Target, a heavy-metal-associated domain-containing protein from a Gemmatimonadales bacterium: MRKLTLHITGMTCGHCLHAVNSALVEKPGVRLESLRMGRAVVSYDEQAIEPSAIERMIADAGYPATASPADDGAAEEAV

Starting binder, an antibody Fv: VH: QVQLQQPGADLVRPGVSVKLSCKASGYTFTYSYFNWVKQRPGQGLEWIGMINDYNGKTRLSQKFKDKATLTVDKSSSTAYMQLSSPTSEDSAVYYCARDDGKSVALDYWGQGTLVTVSA VL: DIVLTQSPASLTVSLGQRATISCRASKSLKMFYGNYLEWYQQKPGQPPKLLIYRASNLASGIPARFSGSGSRTDFTLTINPVEADDVATYYCQQYSNGITTFGGGTKLEIK

Computed backbone of the complex, before any changes:
């Protein structure tokens, strides 16, 4: 499993977690690891799905998203 | 084996809406899209829009926003595109195409339906 | 919408030679994990067939004489060596923010 950071626009409430998570449960091999305002981290099986398809899934939930690798973990960990 | 079945031809009178079909079989993908593509004789490919086969979410190009309506019947694995108020400019081959749910690339294509708008 | 401009519009090459087809995007297609540009082959009377995805990855069942290269805004499809079966029109395609666009096509002929 690889990790991916998604930068999400239009996420203005703290209750958007359910909408994003519900979009991702339809696809085996993707799991939401963390979500905060404007930023999500997902784990995905790179044999099952590519980042562009993950972006499309989250956009379908109403939140345009741009993926990058989760190699900048300090910002997404929210200590 | 994924197959996309489209009728070969449809003859349409001007102004009478037409509904094109695309039936998927051999399909094992989850959360993927039917895409619709127009090609006029001797011309290039023009993307119309796409529809998610699970939840029915649609995206349309701005050019086709008021021309095309996309629907899907999940129980029959069939996508539909309705063309409203057809004119001679709508005479073309219309392809359906699908991604495999892994990427956004269009791996699977139907044979296309030739729509001829008489007049 | 992102405009894809292909060149040349038509190309004639001899069997066994190299064919090079260009696609230029009006905006960068580069993401961290790749460039999202696809190449399709369309033979007369047939639907398009996927050749290359994410700029440089060969699709399943496509011969290795097809290759893709480029990044950001400038992309190239290379056919080397060209065979008689390669007579077709070639299209580039991109997907961004829910919208797909195609290039205008490049027609390949053998002399």
């Amino acid at each position: 499993m690889r990790k991916l950071t998604l930068h999400i626009t239009g996420m203005t409430c703290g209750h958007c977690l359910h909408a994003v998570n519900s979009a991702l449960v339809e696809k085996p091999g993707v799991r939401l690891e963390s979500l905060r305002m404007g930023r999500a981290v997902v784990s995905y099986d790179e044999q099952a799905i590519e980042p562009s398809a993950i972006e499309r899934m989250i956009a379908d939930a109403g939140y345009p998203a741009t993926a990058s690798p989760a190699d900048d973990g300090a910002a997404e960990e929210a200590v | 084996q994924v197959q996309l079945q489209q009728p070969g031809a449809d003859l349409v009178r001007p102004g009478v809406s037409v509904k094109l079909s695309c039936k998927a079989s051999g399909y094992t993908f989850t959360y993927s899209y039917f895409n619709w593509v127009k090609q006029r004789p001797g011309q290039g490919l023009e993307w119309i829009g796409m529809i998610n086969d699970y939840n029915g979410k649609t995206r349309l190009s701005q050019k086709f926003k008021d021309k095309a309506t996309l629907t899907v019947d999940k129980s029959s694995s069939t996508a539909y595109m309705q063309l409203s108020s057809p004119t001679s400019e709508d005479s073309a081959v219309y392809y359906c195409a699908r991604d495999d749910g892994k990427s956004v690339a269009l791996d699977y294509w139907g044979q296309g339906t030739l729509v001829t708008v008489s007049a | 919408d992102i405009v894809l401009t292909q060149s040349p519009a038509s190309l004639t090459v001899s069997l066994g030679q190299r064919a090079t087809i260009s696609c230029r995007a009006s905006k960068s297609l580069k993401m961290f994990y790749g460039n999202y540009l696809e190449w399709y082959q369309q033979k007369p009377g047939q639907p398009p067939k996927l050749l290359i995805y994410r700029a440089s990855n060969l699709a399943s069942g496509i011969p290795a004489r097809f290759s893709g290269s480029g990044s950001r805004t400038d992309f190239t499809l290379t056919i080397n060596p060209v065979e008689a079966d390669d007579v077709a029109t070639y299209y580039c395609q991109q997907y961004s923010n829910g919208i797909t666009t195609f290039g205008g096509g490049t027609k390949l002929e053998i002399k």

The site spans the target's helical residues E26 and P51 to A61, nearby loops including K27 and E46 to E50, and strand residues L4 and A65 to P69. Numbering runs sequentially along each chain. Every complex here is modeled and every outcome predicted, not measured. Each variant is compared with the template, the best design so far.

What do heavy-chain T30→L and Y31→R do, given that T30 makes a backbone hydrogen bond to target K27 and Y31 rests against target E26 and M57? Predicted stability is about the same, and neither edit is kept. L30 retains the bond, while R31 lies along target E26 to P28 and bonds to E26's backbone, apparently an even trade.

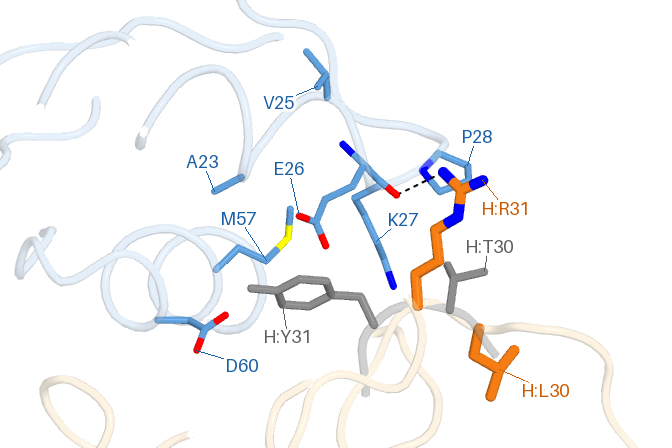
Heavy-chain T30→L and Y31→R near target E26, K27 and M57, with old side chains gray, new ones orange and target residues blue. These views use one predicted model apiece and draw its polar contacts as dashes; a bond that most other predictions lack is treated as absent in the text.

Heavy-chain K57 lies against target D60, and light-chain M31 grazes target E55 and T66. What follows from K57→R with M31→R? The pair is predicted to stabilize the complex and enters the template. R57 hydrogen-bonds to D60's backbone and R31 forms a salt bridge with E55, although heavy-chain R59 loses its bridge to D60. Pairing an acidic side chain plausibly helps, but the credit cannot be divided.

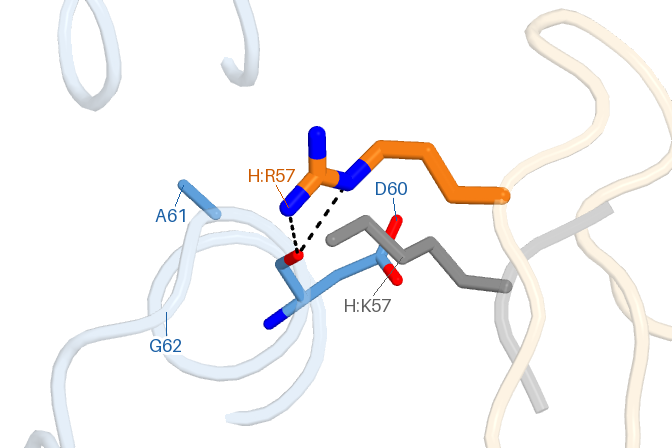
Heavy-chain K57→R beside target D60 and A61.

With heavy-chain R59 now lacking a steady contact, what does R59→K do? The prediction hardly moves, and the template stands. Lysine finds no lasting partner either, so the two basic residues seem interchangeable here.

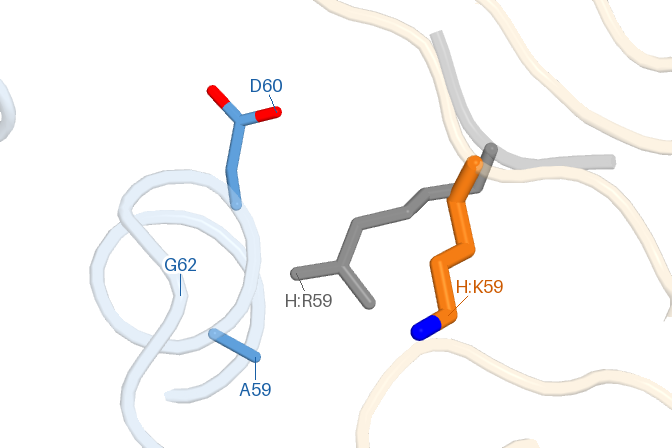
Heavy-chain R59→K near target A59 and D60.

Heavy-chain D99 forms a salt bridge with target R56. How does D99→A fare? It is predicted to destabilize the complex and is dropped. Alanine makes no steady contact, and the likely cost is leaving R56 without its countercharge.

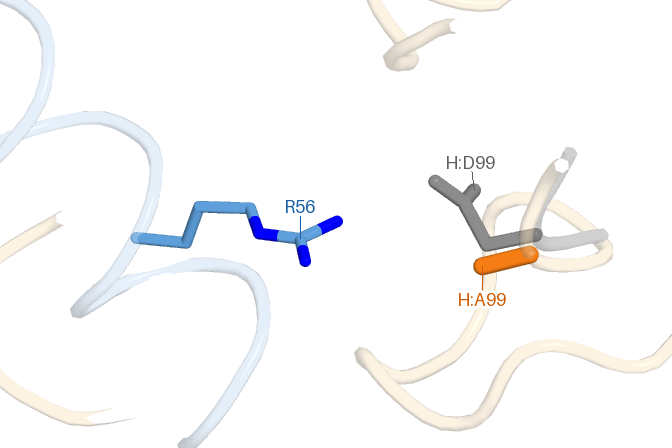
Heavy-chain D99→A with target R56.

What about heavy-chain Y33→D with light-chain F32→I, where the tyrosine contacts target R56 and hydrogen-bonds to D60, and the phenylalanine covers target L4 and A67 to P69? This variant is predicted to destabilize the complex greatly and is discarded. No reliable pose emerges, so new contacts cannot be read. Aspartate might repel D60, and isoleucine might cover the strands poorly.

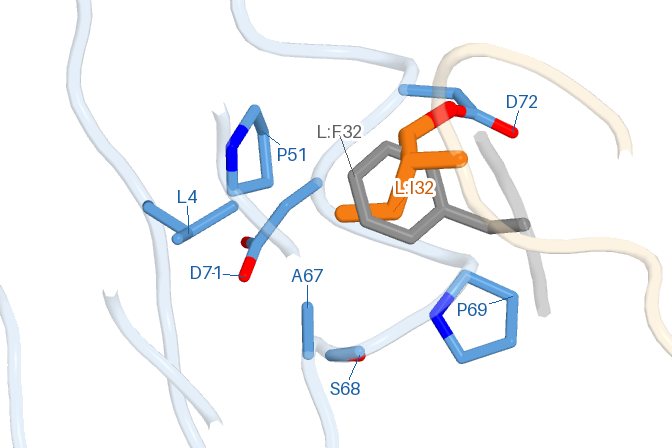
Light-chain F32→I near target L4, P51 and A67 to P69.

Heavy-chain G101 makes a backbone hydrogen bond to target K27. What happens with G101→L? The edit is predicted to destabilize the complex, so glycine stays. Leucine only brushes target K27 and A48, and both this bond and the one from heavy-chain T30 disappear. The loop probably needs glycine's small size or flexibility to approach K27.

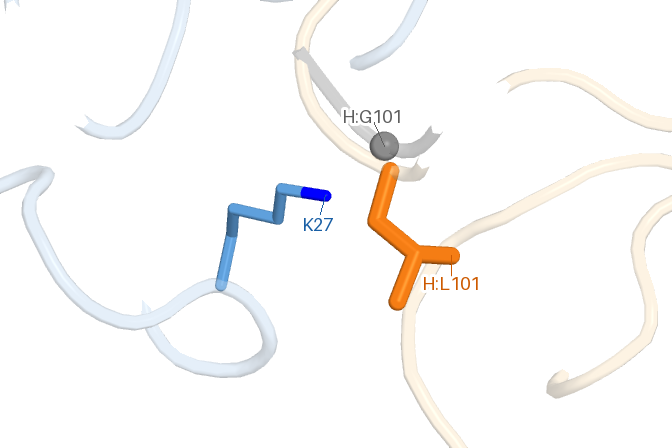
Heavy-chain G101→L beside target K27.

How does heavy-chain Y54→I affect a position that leans on target E26? Predicted stability is essentially unchanged, and Y54 remains. Isoleucine scarcely reaches E26, suggesting that the ring's contact contributes little.

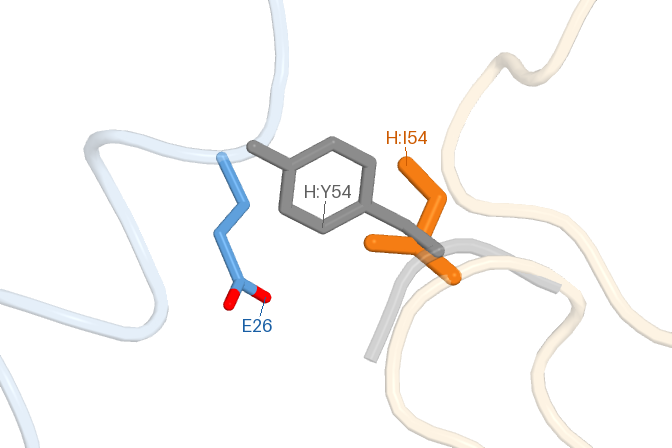
Heavy-chain Y54→I beside target E26.

Heavy-chain A105 has no steady contact with the target. What comes of A105→L? It is predicted to stabilize the complex and joins the template. Leucine also stays off the target, but heavy-chain V104 gains target A53, heavy-chain N55 bonds to target E26, and light-chain Y33 reaches target S68. Heavy-chain N52 and R57 lose hydrogen bonds to target D60. The contacts give no clear explanation, though leucine may brace the CDR-H3 loop.

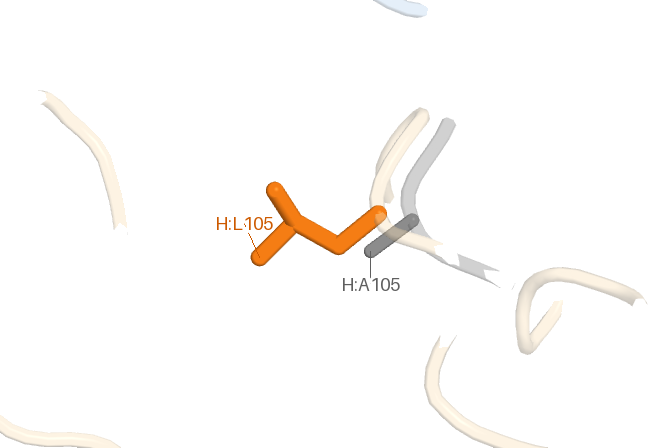
Heavy-chain A105→L, with no target residue close enough to draw.

Heavy-chain Y33 sits against target R56 and D60, bonding to the latter, while light-chain Y36 touches target S52. What do Y33→H and Y36→T do? Together they are predicted to stabilize the complex, and both are carried forward. H33 hydrogen-bonds to both R56 and D60, while T36 has no steady contact. Heavy-chain N52 regains D60, and light-chain F32 picks up target L4 and P51 as light-chain Y33 leaves A67 to P69. Histidine can both donate and accept hydrogen bonds, which may suit this charged pair, though its effect is not isolated.

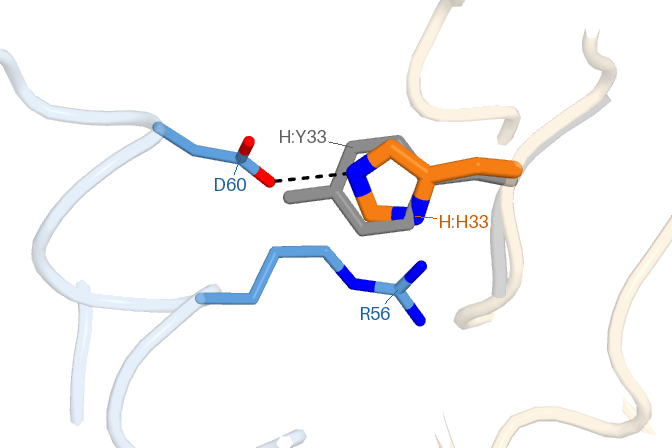
Heavy-chain Y33→H with target R56 and D60.

What results from heavy-chain K102→S and light-chain F32→L, when K102 runs along target Q47 to E50 and F32 spans target L4, P51 and A67 to P69? The prediction is a destabilized complex, and neither edit survives. Serine keeps the backbone bond to E50 but loses the packing, and leucine gives up L4 and P51. Either loss of buried surface could be responsible.

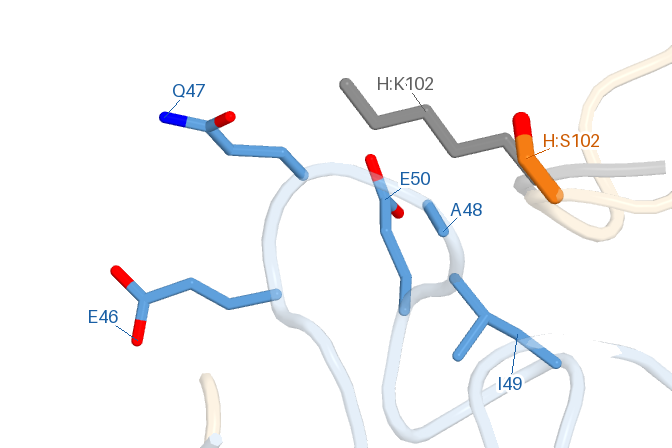
Heavy-chain K102→S beside target E46 to E50.

Heavy-chain N55 hydrogen-bonds to target E26, and heavy-chain R59 just skims target A59. How do N55→I and R59→L fare? They are predicted to destabilize the complex, so the template is retained. I55 rests on target D60 instead, and L59 makes no steady contact. The lost bond may matter, as may removing a positive charge near an acidic surface.

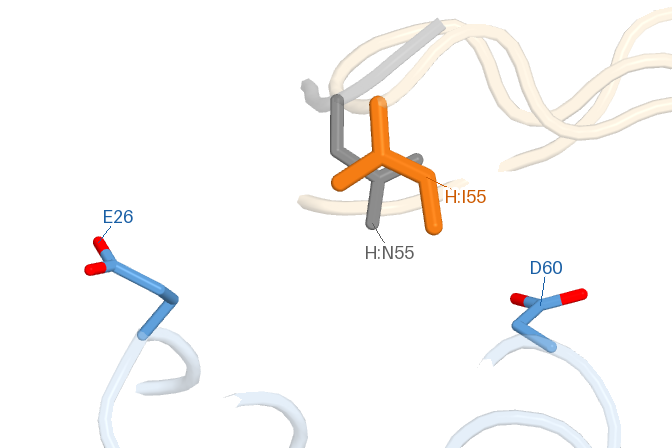
Heavy-chain N55→I near target E26 and D60.

Heavy-chain Y54 lies on target E26, and light-chain R54 forms a salt bridge with target E50. What do Y54→W and R54→K change? Predicted stability stays level, and neither is adopted. Tryptophan makes only glancing contact, while lysine preserves the bridge, suggesting that either basic residue serves E50.

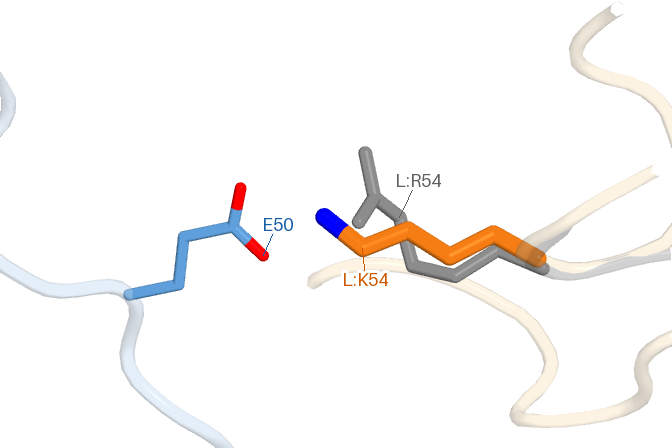
Light-chain R54→K with target E50.

What if heavy-chain R59→L, at the fringe near target A59, accompanies light-chain F32→N, at the ring covering target L4, P51 and A67 to P69? The combination is predicted to destabilize the complex and is set aside. L59 again lacks a partner. N32 hydrogen-bonds to the backbone of target T5, A67 and S68 but loses L4 and P51. Polar bonds may not repay the lost nonpolar packing, although R59→L could also be responsible.

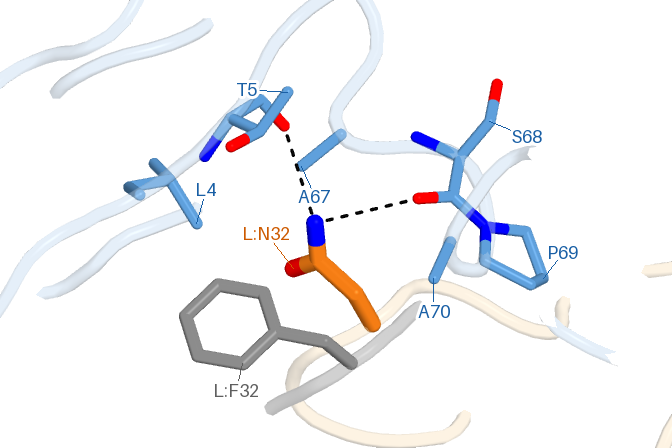
Light-chain F32→N near target L4, T5 and A67 to P69, with the old binder laid onto the new pose.

Heavy-chain H33 bonds to target R56 and D60, and light-chain N97 rests on target P64. What follows from H33→Q with N97→Y? This variant is predicted to destabilize the complex and goes no further. Y97 bonds to target T66 in place of the P64 contact. Q33 keeps its D60 bond but not the one to R56, and heavy-chain M50 and S103 also lose R56. A looser hold on that arginine is a plausible cause.

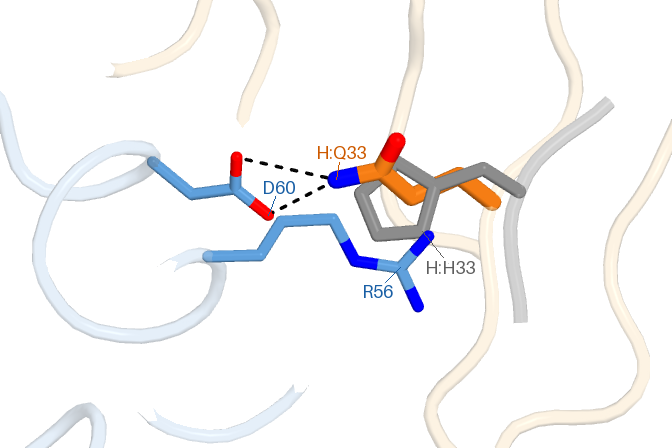
Heavy-chain H33→Q with target R56 and D60.

How do heavy-chain R57→K and light-chain G98→S fare, with R57 bonding to target D60's backbone and touching A61, and G98 grazing target A59? No appreciable change is predicted, and the template holds. K57 only brushes D60, and S98 remains marginal. Arginine's contacts seem dispensable here, hinting that light-chain M31→R supplied more of their earlier joint gain.

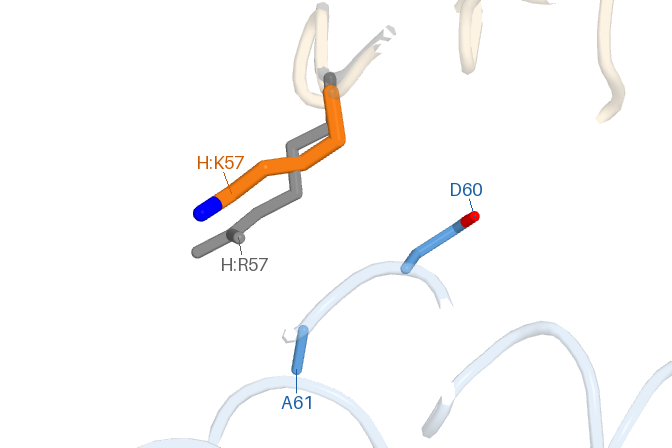
Heavy-chain R57→K beside target D60 and A61.

The best design carries heavy-chain Y33→H, K57→R and A105→L with light-chain M31→R and Y36→T. Its interface is modeled with confidence, and the edits are predicted to stabilize the complex greatly relative to the start.

Final binder: VH: QVQLQQPGADLVRPGVSVKLSCKASGYTFTYSHFNWVKQRPGQGLEWIGMINDYNGRTRLSQKFKDKATLTVDKSSSTAYMQLSSPTSEDSAVYYCARDDGKSVLLDYWGQGTLVTVSA VL: DIVLTQSPASLTVSLGQRATISCRASKSLKRFYGNTLEWYQQKPGQPPKLLIYRASNLASGIPARFSGSGSRTDFTLTINPVEADDVATYYCQQYSNGITTFGGGTKLEIK

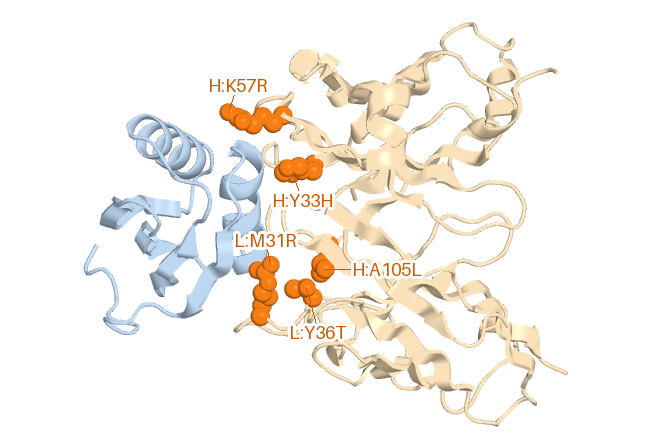
The final complex, with the target pale blue, the binder pale orange and side chains that differ from the start as orange spheres.

The predictions favor a binder that surrounds target R56 and D60, with an acid at heavy-chain 99 and histidine at heavy-chain 33. They favor basic residues at light-chain 31 and 54 for target E55 and E50, glycine at heavy-chain 101 beside target K27, and leucine at heavy-chain 105 behind the interface. Evidence from paired edits also supports phenylalanine at light-chain 32 over target L4 and P51, a long side chain at heavy-chain 102, and a hydrogen-bond donor at heavy-chain 55. Heavy-chain 30, 31, 54 and 57 appear more tolerant.

The predictions argue against removing the charge that pairs with target R56 or adding bulk at heavy-chain 101. Less certainly, they disfavor an acid at heavy-chain 33, leucine at heavy-chain 59 and replacing the ring at light-chain 32.